# Mutating an antibody Fv against a bacterial DUF1878 family protein

The target, a bacterial DUF1878 family protein: MGLEQEIKKLKYHQKLMLTMFLNDDPEKFAFYHQIINFDLDEQAEKSILNIISLFNKRLSKNDNFNFEKDYFNSIGLKVIYDYNLNPTIEEYESYLEEIGIPMNSKYLLMAINKQNESDDACQYLLEQYNKK

The starting Fv, with its heavy (HC) and light (LC) chains each numbered sequentially: VH: QVQLVQSGAEVKKPGASVKVSCKASGYTFTRYEIEWVRQAPRQGLEWMGEIWPHKGIIRLNQKFKDRVTMTRDTSTSTVYMELSSLRSEDTAVYYCARDDPRTGDVYWGQGTLVTVSS VL: DIVMTQTPLSLSVTPGQPASISCRSSQSPNPWLASLYFYWYLHKPGQPPQLLIYEASKRASGVPDRFSGSGSGTDFTLKISRVEAEDVGVYYCMQAFQAPHTFGGGTKVEIK

Here is the predicted structure of the unmutated complex.
């Protein structure tokens, strides 16, 4: 890992920490806190959020994936664009593995859902974790 | 069934190194982090670090800084913890463990006793 | 490092009586996340640690319902409603929210 990349990551973490400090509810920013604690960079955060955005579009039957196609092609991640297929925890976890996210996959969804004050895709996937 | 099977007990001299193995079976080896925890006689539990086998990403307890190396071999589904420059206070039972994020369960190896005697 | 402080250091309990173990963390900048990564373990000599409670309050598979966990933020409690002989051992709290993951110092539970 190059020194320039480490400095960019530290500056990004500083920005996230400042955002958290300027708010009265520090628990709200659970997702940012996990980015910092797991030493993830801005690209990792973007990739995670774009996966969730893709899932939200599929669940809402939105067939406009132009942004997602450009983004995921740029990082070499092959994803499913068929809104007739609902997301699964297996699919979600496979994307995290491919982009190199070594976090508890369930807790990451819980943190995103908390920080966004509700997220349909996160809730949908969390229900699958609760099945027997 | 998820199983973690560790290498056998070892006796070492101060200054030597020890390499403990932990062979995983019953699940997709590359998807889950494996942690290392030890307990010295009449002491509490102590986290040594963790490794994510897919990418070889390691997080270590700084207490062990330059003395601990964690590696994996994906072809044999095995992780290794190597502790160098052994001291008598490194005498302990060493455990590997894997969390299950879906169920909350934790699967432990049987433990490996490492004895360092001067 | 997050320091986990357990009290008491030991308990001597009459069988069938309740027991309570406290764990306090030195810091909890996000109390909600801290609870997700909070665990209770029982460690008996000659065996690996046994998970009792995860996410601060959820019982692990196979753990009797006489064990319950509670708390949030920096203060967590494990309760045993009726201590049995098989509950003898050393209990540890543990946080895995922030590296290094840290255990409490342990609470030894014995039958008197």
């Amino acid at each position: 890992m190059g020194l320039e990349q480490e400095i960019k990551k530290l500056k990004y973490h500083q920005k996230l920490m400042l955002t958290m400090f300027l708010n009265d509810d520090p628990e709200k920013f659970a997702f940012y806190h996990q980015i910092i604690n797991f030493d993830l960079d801005e690209q990792a955060e973007k990739s995670i959020l774009n996966i969730i955005s893709l899932f939200n579009k599929r669940l809402s039957k939105n067939d406009n994936f132009n942004f997602e196609k450009d983004y995921f092609n740029s990082i070499g991640l092959k994803v499913i664009y068929d809104y007739n297929l609902n997301p699964t925890i297996e699919e979600y976890e496979s994307y995290l593995e491919e982009i190199g996210i070594p976090m508890n996959s369930k807790y990451l969804l819980m943190a995103i859902n908390k920080q966004n004050e509700s997220d349909d895709a996160c809730q949908y996937l969390l229900e699958q974790y609760n099945k027997k | 069934q998820v199983q973690l099977v560790q290498s056998g007990a070892e006796v070492k001299k101060p200054g030597a190194s020890v390499k403990v193995s932990c062979k995983a079976s019953g699940y997709t080896f590359t998807r889950y982090e494996i942690e290392w925890v030890r307990q010295a006689p009449r002491q509490g539990l102590e986290w040594m670090g963790e490794i994510w086998p897919h990418k070889g990403i390691i997080r270590l307890n700084q207490k062990f800084k330059d003395r601990v190396t964690m590696t994996r071999d994906t072809s044999t589904s095995t992780v290794y913890m190597e502790l160098s420059s052994l001291r008598s206070e490194d005498t302990a039972v060493y455990y590997c463990a894997r969390d299950d994020p879906r169920t909350g369960d934790v699967y432990w190896g049987q433990g490996t006793l490492v004895t360092v005697s001067s | 490092d997050i320091v986990m402080t357990q009290t008491p250091l030991s308990l001597s309990v009459t069988p069938g009586q309740p027991a309570s173990i406290s764990c306090r963390s030195s810091q909890s900048p996000n109390p909600w996340l801290a609870s997700l990564y909070f665990y209770w373990y029982l460690h008996k000599p000659g065996q690996p640690p046994q998970l009792l409670i995860y996410e601060a309050s959820k019982r692990a598979s196979g753990v009797p319902d006489r064990f319950s966990g509670s708390g949030s933020g920096t203060d967590f409690t494990l309760k045993i409603s009726r201590v049995e002989a098989e509950d003898v051992g050393v209990y540890y709290c543990m946080q895995a929210f922030q590296a290094p993951h840290t255990f409490g110092g342990g609470t030894k539970v014995e039958i008197k």

All the complexes here were modeled, so every binding outcome is a prediction rather than a measurement.

## HC His54Lys

HC His54, in CDR-H2, lay against the target's Glu97 and hydrogen-bonded to its backbone. The His54Lys variant was predicted to be a far weaker binder than its parent, the starting Fv, and was dropped. It had no reliable pose, but this parent may have depended on the histidine's hydrogen bond.

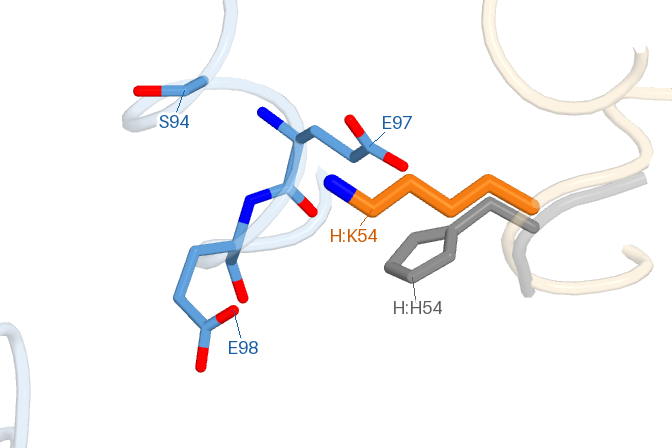
HC His54Lys overlaid on the parent's pose, with the old side chain gray, the new one orange, and target Ser94, Glu97 and Glu98 blue. Only one of the repeated predictions is pictured each time, with dashes for its possible hydrogen bonds; the description keeps to bonds found in a majority of the models.

## LC Trp32Leu

In CDR-L1, LC Trp32 nestled against target Glu27, Ala30, Met110, Ala111 and Lys114, and its backbone hydrogen-bonded to Glu27. With leucine there, predicted binding suffered badly. No convincing complex emerged, perhaps because leucine, though hydrophobic, could not cover the same surface as the broad indole ring.

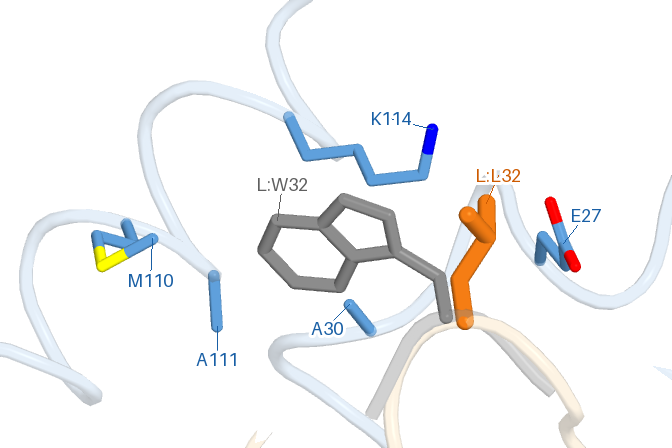
LC Trp32Leu overlaid on the parent's pose, among target Glu27, Ala30, Met110, Ala111 and Lys114.

## LC Trp32Lys

The next design put lysine in place of the same tryptophan, beside target Ala30 and Met110. Under this mutation, modeled binding was far worse. The pose was uncertain, but a flexible, charged chain was probably a poor match for that largely nonpolar patch.

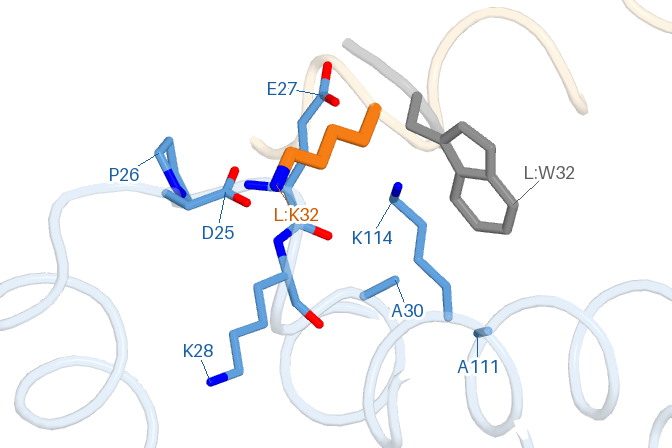
LC Trp32Lys overlaid on the parent's pose, near target Glu27, Ala30, Ala111 and Lys114.

## LC Glu55Leu

LC Glu55, in CDR-L2, formed a salt bridge with target Lys106 and both touched and hydrogen-bonded to target Tyr107. Swapped into the parent, leucine severely impaired predicted binding. The variant could not be placed reliably, plausibly because a hydrocarbon side chain can make neither polar interaction.

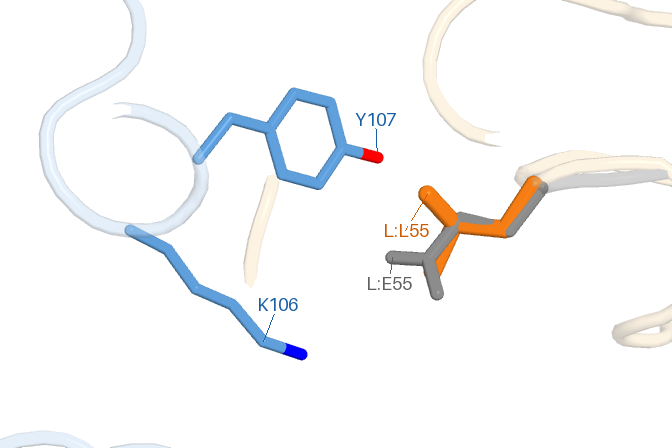
LC Glu55Leu overlaid on the parent's pose, beside target Lys106 and Tyr107.

## LC Tyr37Phe

LC Tyr37, in CDR-L1, rested against the target's Phe38 and Tyr107 and hydrogen-bonded to its Gln34. Carrying phenylalanine instead, the binder was expected to bind less well than the parent. The ring kept its aromatic neighbors, and LC Asn30 picked up a contact with target Leu22, but the bond to Gln34 vanished. That pointed to a real role for the hydroxyl.

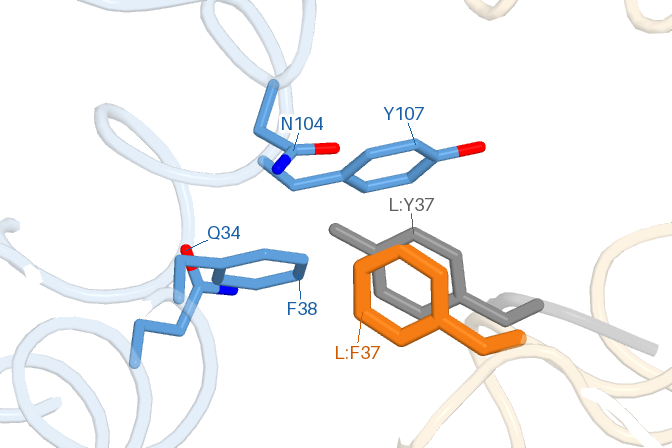
LC Tyr37Phe with target Gln34, Phe38, Asn104 and Tyr107.

## LC Asn30Asp

LC Asn30, also in CDR-L1, touched target Glu27 and His33. The Asn30Asp variant was computed to be a weaker binder than the parent. Aspartate stayed against His33 and even hydrogen-bonded to it, but brought a negative charge close to Glu27. The repulsion likely outweighed the new bond.

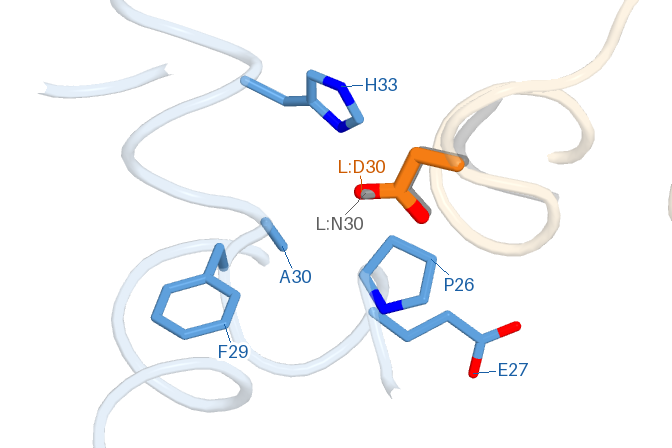
LC Asn30Asp with target Pro26, Glu27, Phe29, Ala30 and His33.

## LC Glu55Trp

This design replaced LC Glu55, the partner of target Lys106 and Tyr107, with tryptophan. Predicted binding suffered heavily, and there was no dependable pose to inspect. Like leucine, tryptophan removed the charge that paired with Lys106, and its aromatic surface apparently could not compensate.

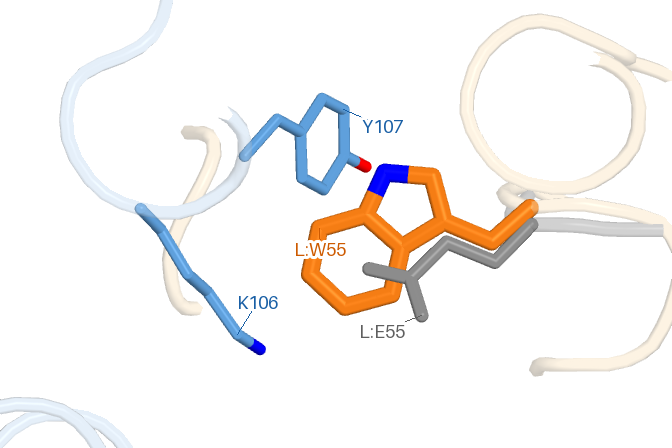
LC Glu55Trp overlaid on the parent's pose, beside target Lys106 and Tyr107.

## HC Arg59Leu

HC Arg59, in CDR-H2, leaned on target Phe38. Under Arg59Leu, modeled binding was far worse, with no well-defined complex. Arginine is long and its flat, charged tip can sit favorably against aromatic rings, so leucine may have lacked the reach, the charge or both.

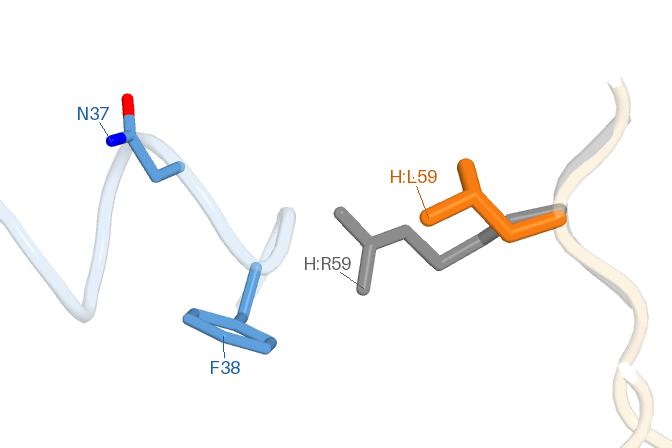
HC Arg59Leu overlaid on the parent's pose, near target Asn37 and Phe38.

## HC Glu33Gln

HC Glu33, in CDR-H1, sat against target Pro102 and made no salt bridge to the target. Introduced into the parent, glutamine greatly boosted predicted binding, and this design became the new parent.

Gln33 itself made no lasting contact with the target, but its surroundings changed. HC Arg31 gained contacts with target Glu93 and Ser94, and HC Tyr32 hydrogen-bonded to Glu93, while HC Trp52 let go of target Glu97, Gly100 and Ile101. Removing a negative charge may have let CDR-H1 settle against the target's acidic helix.

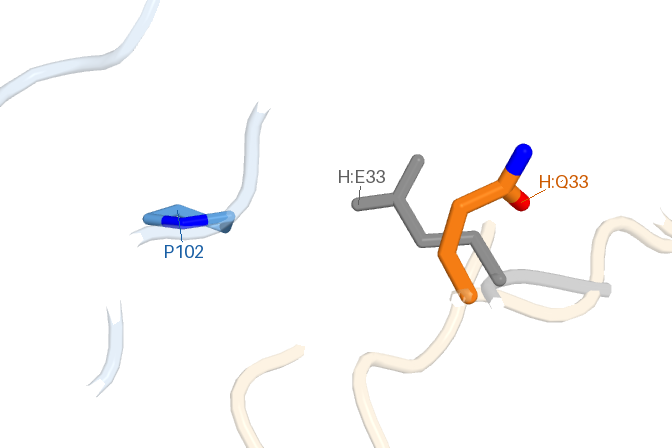
HC Glu33Gln with target Pro102.

## LC Trp32Gln

In the new parent, LC Trp32 still lay among target Glu27, Ala30, Met110, Ala111 and Lys114. Carrying glutamine there, the binder was predicted to be severely impaired. It found no trustworthy pose, which suggested that a smaller, polar side chain could not stand in for the ring either.

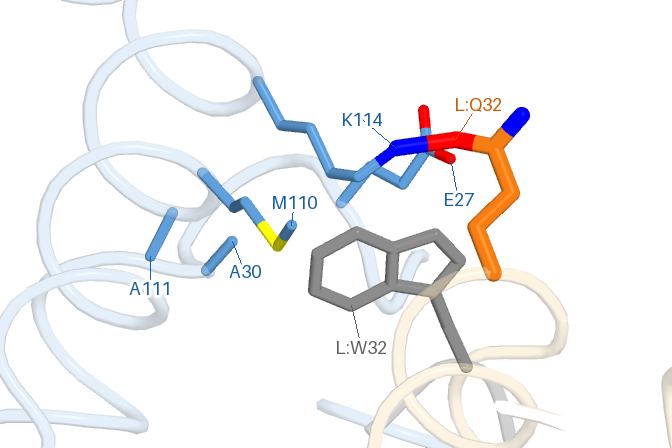
LC Trp32Gln with target Glu27, Ala30, Met110, Ala111 and Lys114.

## HC Arg31Asn

HC Arg31, in CDR-H1, ran along target Glu93, Ser94 and Glu97, forming a salt bridge with Glu97. The Arg31Asn variant was a weaker predicted binder than the parent. Asparagine only grazed Glu97, and HC Tyr32 lost its hydrogen bond to Glu93. The short, neutral side chain seemed ill suited to this acidic surface.

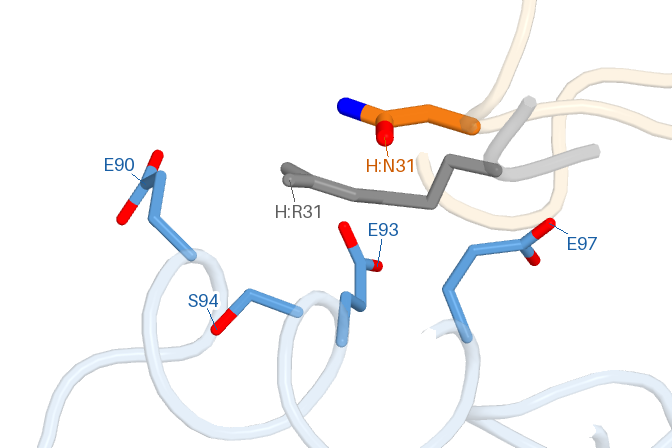
HC Arg31Asn with target Glu90, Glu93, Ser94 and Glu97.

## LC Tyr37Leu

LC Tyr37 now touched target Gln34, Phe38 and Tyr107, keeping its hydrogen bond to Gln34. With leucine in its place, computed binding suffered. Only the Tyr107 contact survived, and HC Arg31 also slipped off target Glu93. Taken with the phenylalanine design, this suggested that the hydroxyl held Gln34 while the ring reached Phe38.

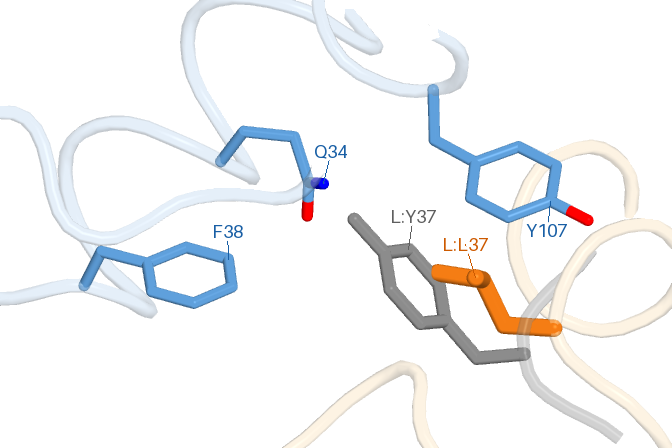
LC Tyr37Leu with target Gln34, Phe38 and Tyr107.

## HC Arg102Trp

HC Arg102, in CDR-H3, formed salt bridges with target Glu90 and Glu93 and touched Ile89 and Tyr129, though it sat near the target's similarly charged Lys132. Under Arg102Trp, predicted binding was worse.

Tryptophan found plenty to touch on the target, resting against Ile89, Lys106, Leu126 and Tyr129 and hydrogen-bonding to Glu93 and Ser105. HC Gln33 and Pro101 gained contacts too. However, the salt bridges disappeared, as did the links from HC Tyr32, Trp52 and Lys55 to target Glu93, Met103 and Glu98, respectively. The added packing apparently did not repay those losses.

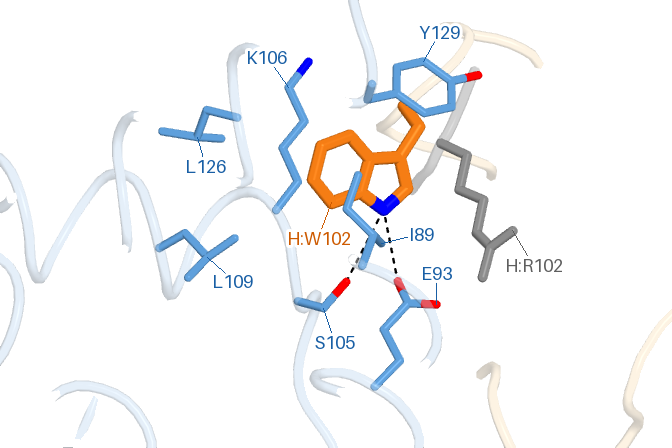
HC Arg102Trp with target Ile89, Glu93, Ser105, Lys106, Leu126 and Tyr129.

## HC Arg59Thr

HC Arg59 still lay against target Phe38. Swapped into the parent, threonine impaired modeled binding. It made no consistent target contact, and HC Arg31 and Tyr32 both lost hold of target Glu93. As with leucine, a shorter, uncharged residue seemed unable to do arginine's job.

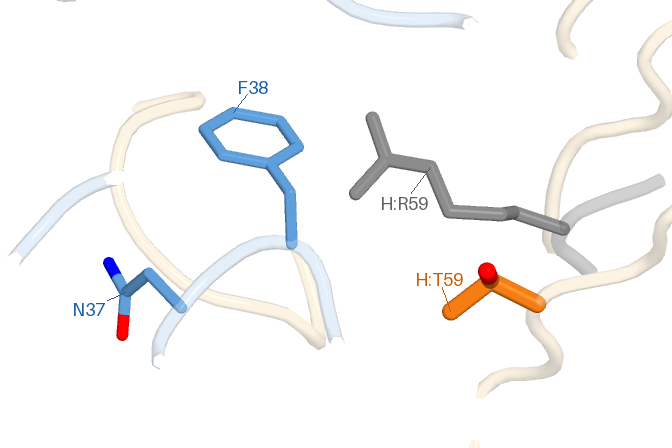
HC Arg59Thr with target Asn37 and Phe38.

## HC His54Lys, alongside HC Gln33

In the parent carrying HC Gln33, HC His54 touched target Glu97 and Glu98. With lysine at position 54, the binder was improved in predicted binding, and this design became the parent.

Lysine kept the Glu97 contact and added a salt bridge to Glu98. The same mutation had fared very badly in the starting Fv, so its effect depended on HC Glu33Gln. One possible reason was that the histidine had already given up its hydrogen bond to the Glu97 backbone, leaving less to lose.

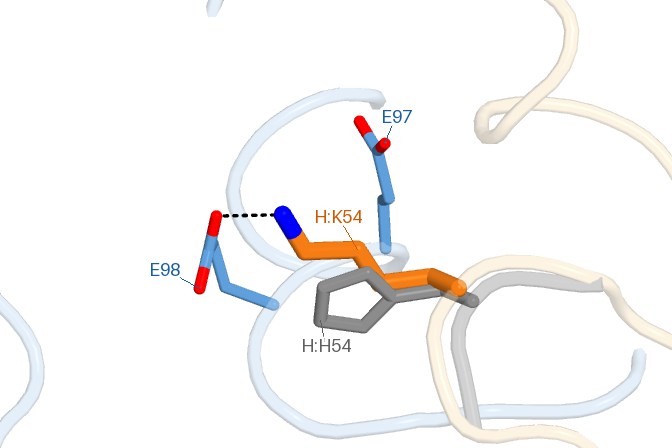
HC His54Lys with target Glu97 and Glu98.

## HC Arg31Leu

HC Arg31 now made salt bridges with target Glu90 and Glu97 while lying along Glu93 and Ser94. The Arg31Leu variant was expected to be a weaker binder than the parent. Leucine touched only Glu97, HC Thr30 lost its hydrogen bond to that residue, and HC Tyr32 lost its packing against Glu93. HC Lys54, Lys55 and Arg102 gained some packing, but as with asparagine, the missing charge and reach probably mattered more.

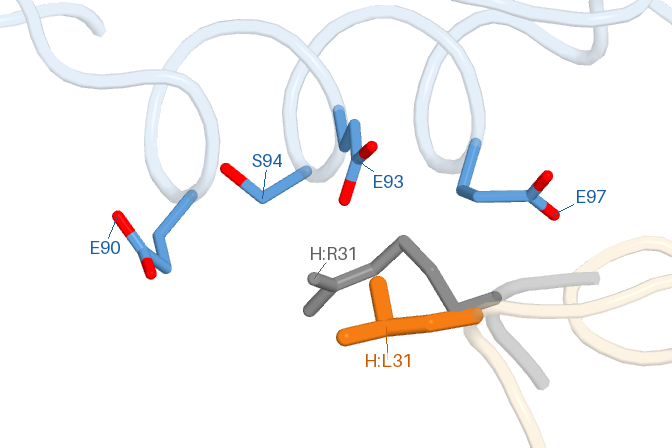
HC Arg31Leu with target Glu90, Glu93, Ser94 and Glu97.

## LC Trp32Lys, alongside HC Gln33 and Lys54

LC Trp32 had kept its original contacts, from target Glu27 and Ala30 across to Met110, Ala111 and Lys114. With lysine there, predicted binding again suffered badly, and no clear pose emerged. The heavy-chain mutations had apparently not eased the need for tryptophan.

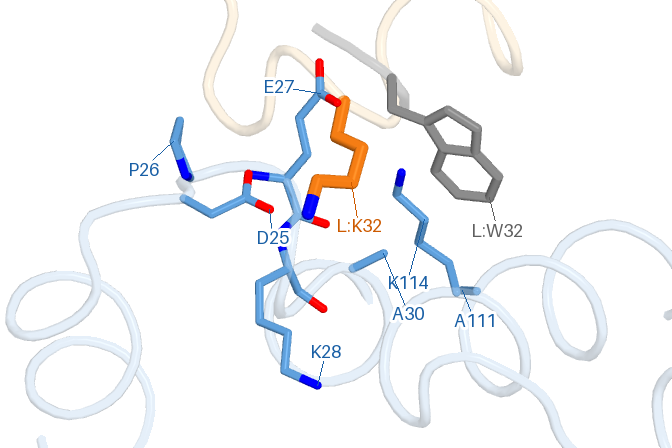
LC Trp32Lys overlaid on the parent's pose, near target Glu27, Ala30, Ala111 and Lys114.

## HC Glu33Gln + HC His54Lys

The best design carried HC Glu33Gln + HC His54Lys and an unchanged light chain. It was predicted to bind far better than the starting Fv, with a confidently modeled interface.

Its sequence: VH: QVQLVQSGAEVKKPGASVKVSCKASGYTFTRYQIEWVRQAPRQGLEWMGEIWPKKGIIRLNQKFKDRVTMTRDTSTSTVYMELSSLRSEDTAVYYCARDDPRTGDVYWGQGTLVTVSS VL: DIVMTQTPLSLSVTPGQPASISCRSSQSPNPWLASLYFYWYLHKPGQPPQLLIYEASKRASGVPDRFSGSGSGTDFTLKISRVEAEDVGVYYCMQAFQAPHTFGGGTKVEIK

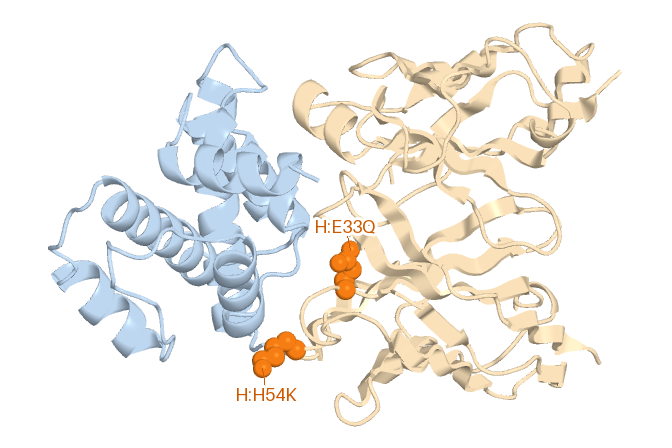
The whole final complex, with the target pale blue, the binder pale orange, and the side chains of HC Glu33Gln + HC His54Lys as orange spheres.

## What this target wants from a binder

On the heavy chain, the predictions favored long, positive side chains facing the target's acidic helix: HC Arg31 for Glu90 and Glu97, HC Arg102 for Glu90 and Glu93, and HC Lys54 for Glu98. Neutral glutamine was preferred to glutamate at HC 33, and Lys54 helped only with that mutation in place. Arginine was also favored at HC 59, against target Phe38.

On the light chain, they favored the large ring of LC Trp32 on the patch around target Ala30, Met110 and Ala111. LC 37 did best as tyrosine, with a hydroxyl for target Gln34 and a ring for Phe38 and Tyr107, and LC 55 as glutamate, paired with target Lys106 and Tyr107.

The predictions argued against shrinking LC Trp32, placing an acid beside target Glu27, or trading salt bridges for hydrophobic bulk, even where the larger residue touched more of the target.